Designing a nanobody against a Bacillaceae cupin

Our target is a protein from the Bacillaceae that belongs to the cupins, a family built around a small barrel of beta strands.

Here is the target sequence: MEIKSLSEYQEFSETSFKKQIIFQKQESVVFKLNFMPGQALPLHKHPGTQVYLLVLEGVGEVQLEEEKKKVTTGDVIHVDGDELFAFANTGDTKTSLYVFLNKIPDERYAKNI

And here is our starting binder, a nanobody of 117 residues: QVQLQESGGGLVQPGGSLRLSCAASGFTFSDYFFRWYRQAPGEEREFVAFINYDSDVKNYADSVKGRFTISRDNGKNTLYLQMNSLKPEDTAVYFCVATSMRYPDSWGQGTQVTVSS

A model of the two together, with the target as the first chain:
Amino acid sequence: MEIKSLSEYQEFSETSFKKQIIFQKQESVVFKLNFMPGQALPLHKHPGTQVYLLVLEGVGEVQLEEEKKKVTTGDVIHVDGDELFAFANTGDTKTSLYVFLNKIPDERYAKNI
Amino acid sequence: QVQLQESGGGLVQPGGSLRLSCAASGFTFSDYFFRWYRQAPGEEREFVAFINYDSDVKNYADSVKGRFTISRDNGKNTLYLQMNSLKPEDTAVYFCVATSMRYPDSWGQGTQVTVSS
Repeated sequence: MEIKSLSEYQEFSETSFKKQIIFQKQESVVFKLNFMPGQALPLHKHPGTQVYLLVLEGVGEVQLEEEKKKVTTGDVIHVDGDELFAFANTGDTKTSLYVFLNKIPDERYAKNI
Repeated sequence: QVQLQESGGGLVQPGGSLRLSCAASGFTFSDYFFRWYRQAPGEEREFVAFINYDSDVKNYADSVKGRFTISRDNGKNTLYLQMNSLKPEDTAVYFCVATSMRYPDSWGQGTQVTVSS
């Protein structure tokens, strides 16, 4: 059993968002993304995974392919890792995301998609 | 490709004012949000101000709050920083930064601001 406190994952940078790994396992990764106002993670993919995000604090905007949507503290977001995803802190305070990446359990998807 | 060109820097006395401009081209200006940074000799880049797409959200570093105003004119594809009540500690190279959800940040080349008597 591993227990970690999110208070230990409060690294912010003036110039770019920060990513802090919380758990790294064979089939999954859990990390925290920390954004000062105006910082963004541009469109990218996580092929062969499912991505789950929780807005821990703050506000922002998500983009899935061409669709944009505002999000706020407490929102939970699911993204298929084969799709383009982006996030920006569009607010005037710090924003943090709790992110869980999970590989698809079927071995066929893990090898080649 | 985003192209950014800062202007409006110069030498000014303490208590004076300057207006910086950042002209943007090569993309749809309204799709970006912007920040100003500054860098004094021998120091790291410091956040100054942020403005979102529609100017409805703005944020300032504590050191400039109340003295500096960020604004944008989407019709002219130009970002502005109005700097009032300038102090010697405001002396720095000022950079504009364009951020979008599609591409990594783009930085301008910078414009020098010098505040001295």

We number sequentially along each chain, without an antibody numbering scheme. The site on the target combines strands, including G38 to A40, E61 to Q63 and A86 to N89, with loop residues such as E14, T15, P37, P42, L43, E66 and T90 to D92. The nanobody meets it with all three binding loops, the CDRs, while its framework residues Y37 and F47 hydrogen-bond to the target's E14.

Every structure and binding outcome here comes from a model, and none has been measured. In each round we alter the best design so far and compare the result with it. Replacements are always in the binder.

We begin in CDR1 with F33->Y. The phenylalanine rests against the target's G38 and A88. When you put tyrosine there, predicted affinity falls sharply, and the model cannot place the binder with confidence. Glycine and alanine offer a small, largely nonpolar surface, so the added hydroxyl may lack either room or a partner. We keep the phenylalanine.

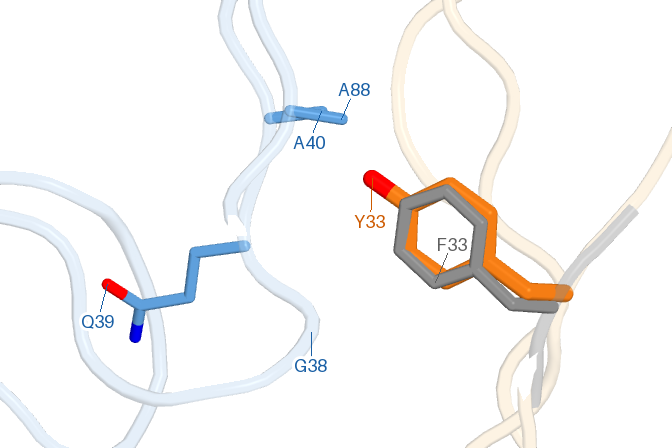
F33->Y beside the target's G38, Q39, A40 and A88, with the old side chain in gray, the new one in orange and target residues in blue. Dashes in these pictures mark polar contacts in a single prediction; the text goes by what most predictions agree on, which may be fewer bonds.

Next is S100->A in CDR3, where the serine only grazes the target's A40 and P42. Incorporating alanine greatly reduces predicted affinity and leaves no reliable binding arrangement. Such light contacts don't explain the loss. Perhaps the serine hydroxyl helps to shape its own loop. The serine stays.

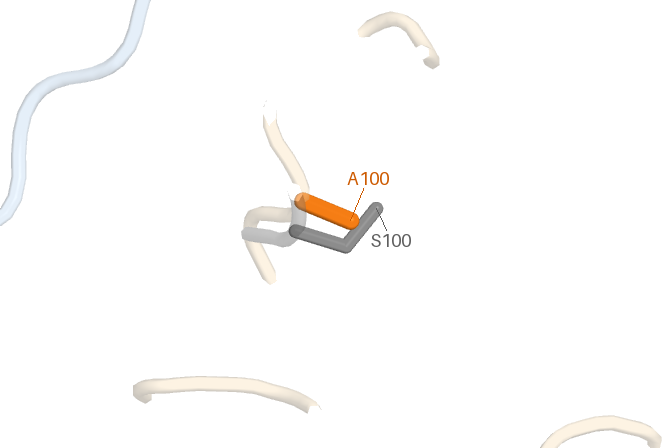
S100->A overlaid on the earlier design's pose, with no target residue near enough to draw.

In CDR2 we try Y53->H. The tyrosine makes a hydrogen bond to the target's E61. This variant roughly matches the best design so far in predicted binding. The histidine loses that bond and only brushes E61 and T90, which suggests the bond contributes little. With nothing gained, we keep the tyrosine.

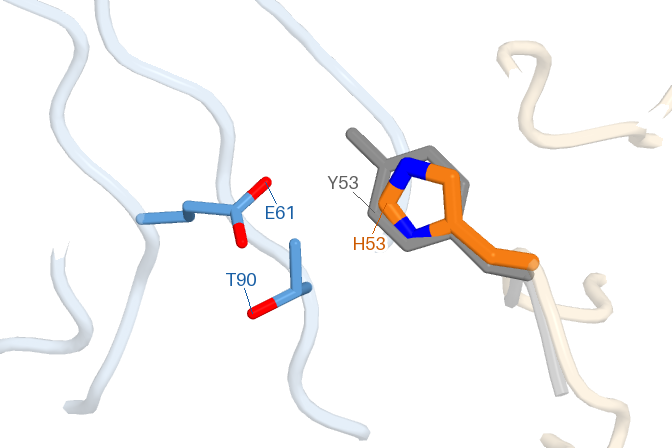
Y53->H with the target's E61 and T90.

Also in CDR2 is F50->S. This ring lies across the target's P37, G38 and T90. Predicted affinity after the replacement stands far below that of the best design so far, and the binder's position becomes uncertain. Proline and glycine make a good resting place for an aromatic ring, and a small, polar serine probably leaves that surface uncovered. We retain F50.

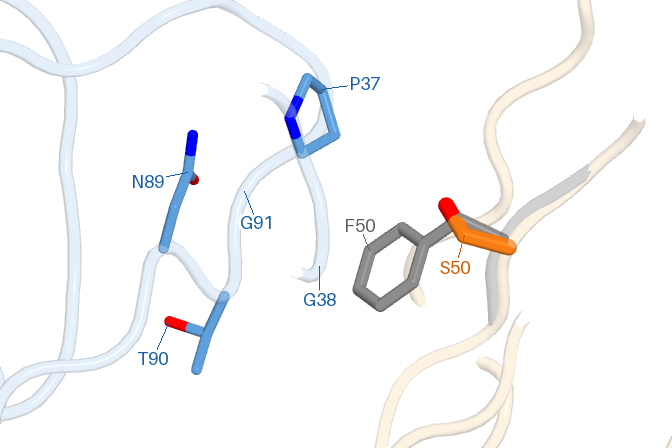
F50->S overlaid on the earlier design's pose, near the target's P37, G38, N89, T90 and G91.

Back in CDR3, we make Y103->R, at a tyrosine in slight contact with the target's P42. When you put arginine here, predicted affinity rises. It has the same slight contact with P42, so the contacts don't account for the gain. A positive charge might suit a site with several acidic residues, but we see no new salt bridge. We carry R103 forward.

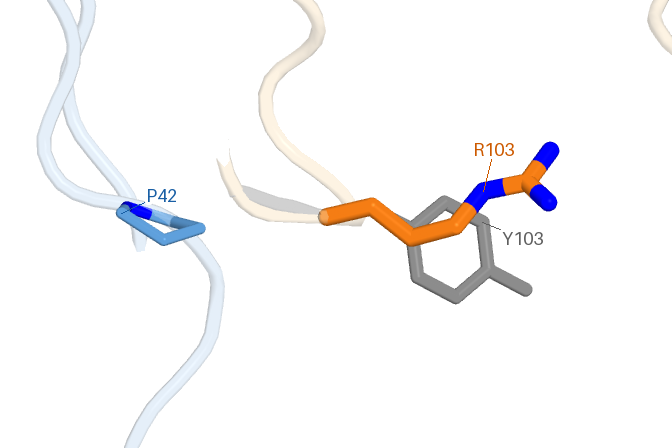
Y103->R with the target's P42.

Now consider M101->L in the same loop. The methionine reaches across the target's E61, Q63, K68, A86, F87 and A88, and its backbone hydrogen-bonds to the backbone of L43. Incorporating leucine leaves predicted affinity about where it was. The backbone bond survives, as do all those contacts except Q63, and the binder's F47 picks up packing against the target's E14. Leucine seems large and hydrophobic enough to do much the same job. We stay with methionine.

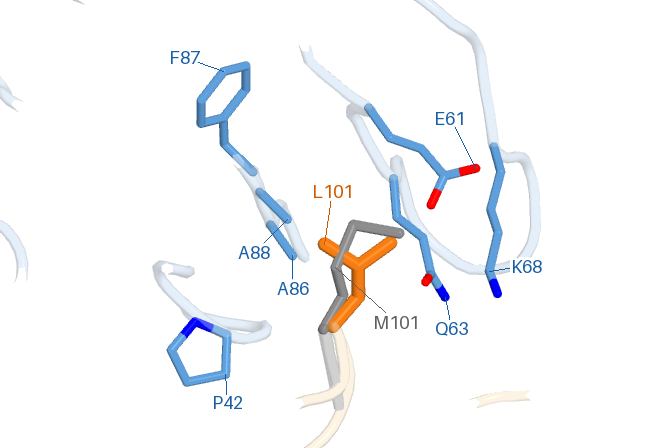
M101->L among the target's P42, E61, Q63, K68, A86, F87 and A88.

We return to CDR1 for F33->I, replacing the ring that covers the target's G38 and A88. The isoleucine variant is predicted to bind far more weakly than the best design so far. It still touches G38 but no longer A88. Being hydrophobic is apparently not enough: a shorter side chain that branches next to the backbone may be the wrong shape for this surface. We set it aside.

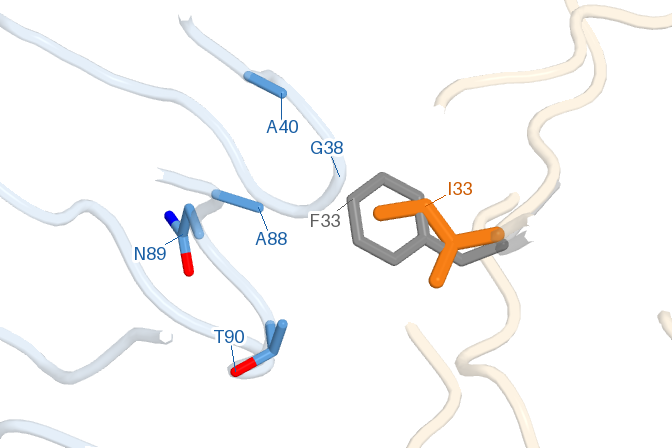
F33->I with the target's G38, A40, A88, N89 and T90.

At the same position, over the target's G38 and A88, we try F33->N. Computed affinity stands far below that of the best design so far, and no trustworthy complex emerges. Asparagine is short and polar, so it probably covers less of the patch while burying an amide that would rather be in water. Phenylalanine remains.

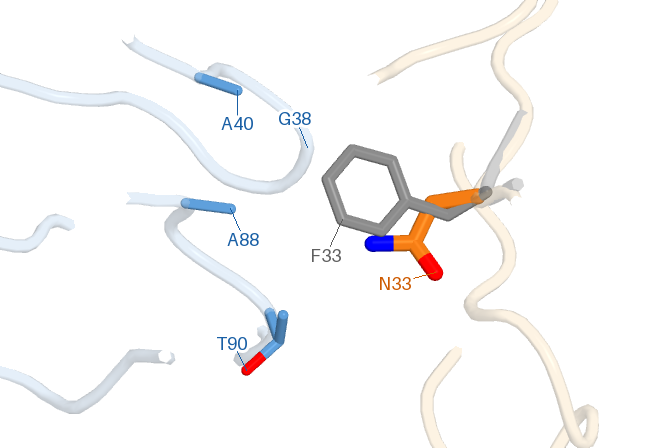
F33->N overlaid on the earlier design's pose, near the target's G38, A40, A88 and T90.

The next round takes us to N59->Y in CDR2. The asparagine sits against the target's P37 and D92 and hydrogen-bonds to the D92 backbone. When you put in tyrosine, predicted affinity goes up. The hydrogen bond disappears, but the ring contacts P37 and D92 and extends to M36, while the binder's F47 gains packing against the target's E14. Broader coverage around the proline likely outweighs the lost bond. Y59 joins R103 in the best design so far.

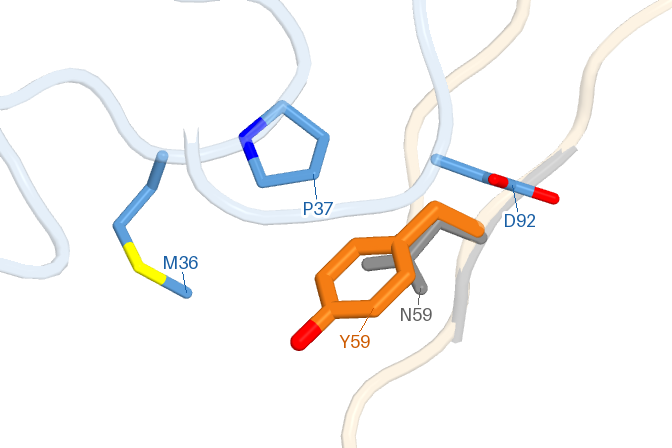
N59->Y with the target's M36, P37 and D92.

Now we make two replacements together, F33->M/Y53->F. Beforehand, F33 lies on the target's G38 and A88, and Y53 hydrogen-bonds to E61. Incorporating the pair boosts predicted affinity. M33 keeps G38 and trades A88 for T90, and F53, having no hydroxyl to offer E61, also settles against T90.

Methionine is nonpolar, long and flexible, so it may fit where tyrosine, isoleucine and asparagine did not, and the two new residues may form a hydrophobic cover over the threonine. Neither replacement is tested alone, so the credit belongs to the pair. Both go forward.

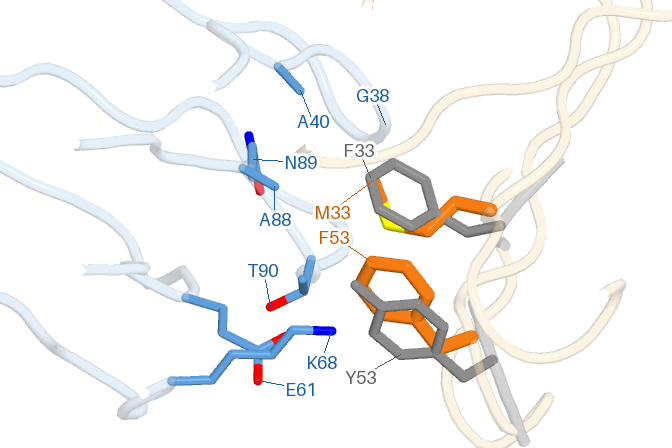
F33->M/Y53->F with the target's G38, A40, E61, K68, A88, N89 and T90.

Next door in CDR2 we try N52->Q. The asparagine makes only glancing contact with the target's T90. With glutamine, the binder falls far short of the best design so far in predicted binding, and the model is unsure where it sits. The amide is the same, just one carbon farther out. Contacts alone give no explanation, though the extra length could crowd this spot or disturb the loop. We keep N52.

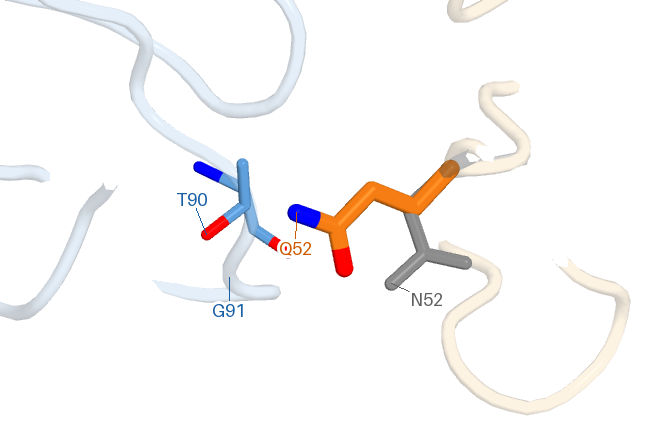
N52->Q overlaid on the earlier design's pose, near the target's T90 and G91.

Here is another pair, R35->N/R102->A. In CDR1, R35 leans on the target's G38 and hydrogen-bonds to its backbone. In CDR3, R102 lies against L43 and forms a salt bridge with E66. Predicted affinity after both replacements stands far below that of the best design so far, with no dependable placement of the binder. Alanine cannot make the salt bridge, and asparagine probably cannot reach G38, but this round cannot apportion the loss. Both arginines stay.

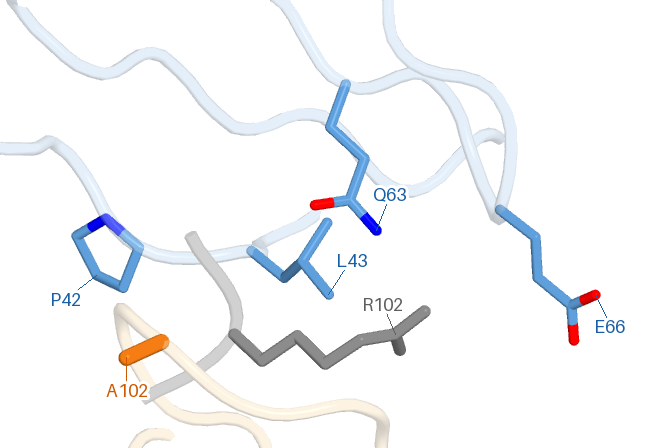
R102->A with the target's P42, L43, Q63 and E66.

We then make R35->I alone, at the arginine that bonds to the backbone of the target's G38. When you put isoleucine there, predicted affinity drops steeply, and again the model finds no convincing complex. An isoleucine side chain cannot donate a hydrogen bond and has much less reach. Position 35 therefore appears to matter even with R102 intact, and we discard the variant.

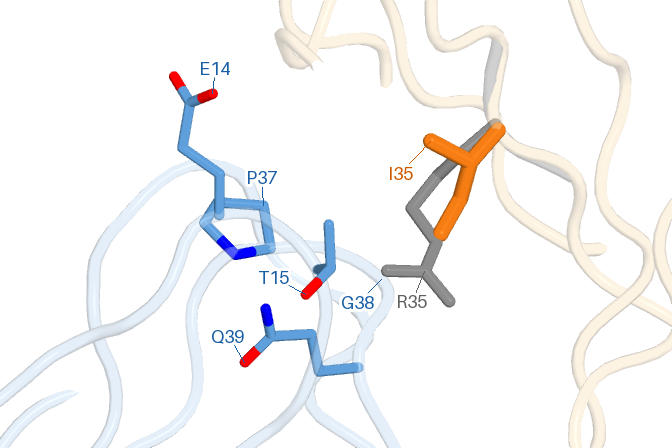
R35->I overlaid on the earlier design's pose, near the target's E14, T15, P37, G38 and Q39.

With R35->D, we give that same partner of the target's G38 a negative charge. Incorporating aspartate cuts predicted affinity severely and leaves the binding arrangement unresolved. A short carboxylate cannot donate to a backbone carbonyl, and the target's nearby E14 may repel it. Everything tried here is consistent with a need for a long hydrogen-bond donor, so we hold on to arginine.

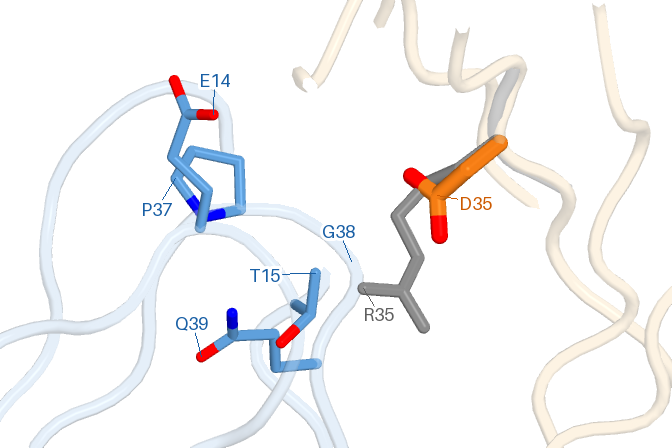
R35->D overlaid on the earlier design's pose, near the target's E14, T15, P37, G38 and Q39.

Next we combine CDR2 and CDR3 replacements in Y59->H/M101->V. In the current design, Y59 contacts the target's P37 and D92. M101 spans E61, V62, Q63, A86, F87 and A88 and has its backbone bond to L43. This variant is predicted to underperform the best design so far by a wide margin. H59 keeps both contacts and adds a hydrogen bond to the D92 backbone. V101 keeps the L43 bond, but otherwise reaches only Q63 and A86. That shrunken footprint is the likelier cause, although two things have changed at once. We take neither.

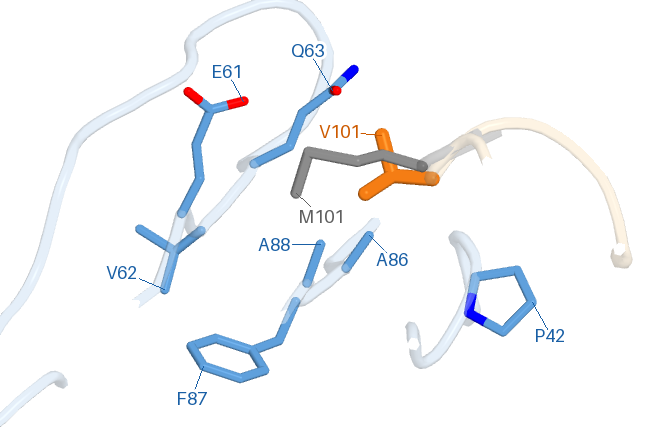
M101->V with the target's P42, E61, V62, Q63, A86, F87 and A88.

Now we take M101->V by itself, replacing the methionine that spans the target's E61 to Q63 and A86 to A88. Modelled affinity stands far below that of the best design so far. The backbone bond to L43 persists, but the valine is left resting on A86 alone. So valine is sufficient for a large loss, and the effect of histidine at 59 remains open. Since leucine was tolerated, the likely requirement is a hydrophobic side chain long enough to cover both strands. M101 stays.

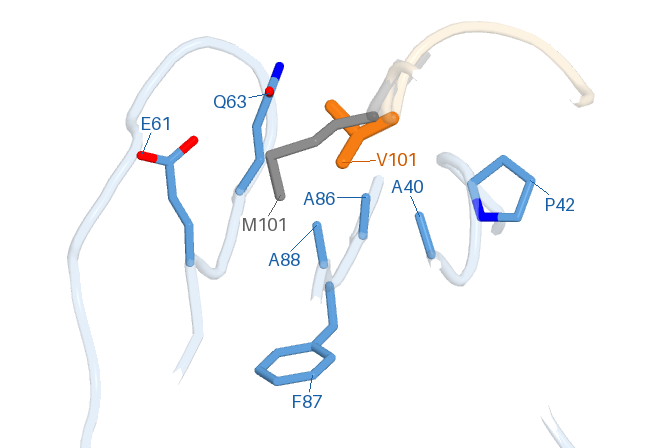
M101->V with the target's A40, P42, E61, Q63, A86, F87 and A88.

We go back to CDR2 for N52->Y, at the asparagine that just skims the target's T90. When you put tyrosine there, predicted affinity falls a long way, and the binder has no well-defined position. As with glutamine, the contacts say little about why. Both replacements are larger than asparagine, which fits a cramped position or a role in holding the loop's shape. We leave N52 in place.

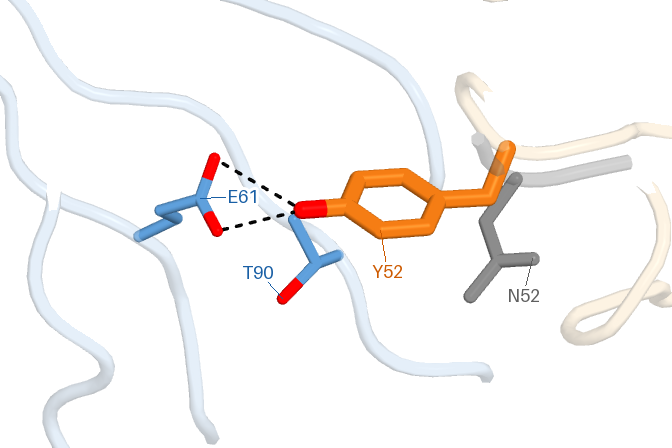
N52->Y overlaid on the earlier design's pose, near the target's E61 and T90.

That brings us to the best design overall, which carries F33->M/Y53->F/N59->Y/Y103->R. It is predicted to bind far better than the starting nanobody, and its modelled interface is a confident one.

Its sequence is: QVQLQESGGGLVQPGGSLRLSCAASGFTFSDYMFRWYRQAPGEEREFVAFINFDSDVKYYADSVKGRFTISRDNGKNTLYLQMNSLKPEDTAVYFCVATSMRRPDSWGQGTQVTVSS

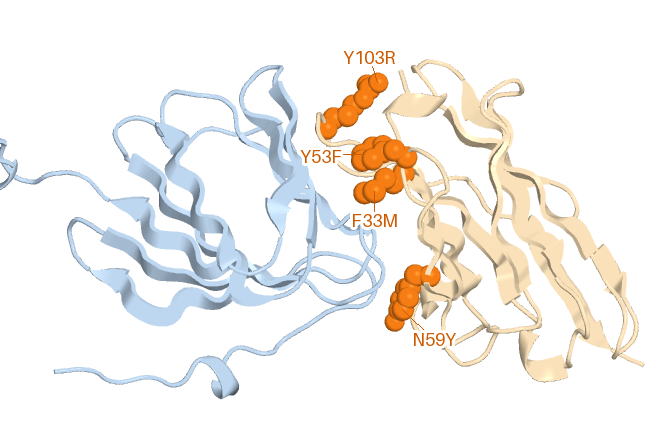
The whole final complex, with the target in pale blue, the binder in pale orange and the side chains that differ from the start as orange spheres.

So what does this target want from a binder? The predictions favor nonpolar and aromatic cover over the target's P37, G38 and T90. On the binder, that means phenylalanine at 50, tyrosine at 59, and methionine at 33 together with phenylalanine at 53. Side-chain hydrogen bonds from 53 and 59 appear dispensable. Position 101 calls for methionine or leucine, lying across the target's strands while its backbone bonds to L43.

The predictions also favor arginine at 35, reaching the target's G38 backbone, and arginine over tyrosine at 103, for reasons the contacts don't reveal. The binder's R102 bridges to the target's E66, and its Y37, F47 and V57 complete the interface, though none of these four is tested alone.

What the predictions disfavor is tyrosine, isoleucine or asparagine at 33, shorter side chains at 35, serine at 50 and valine at 101. They also argue against enlarging N52 or replacing S100 with alanine, so a residue that scarcely meets the target may still be one to preserve.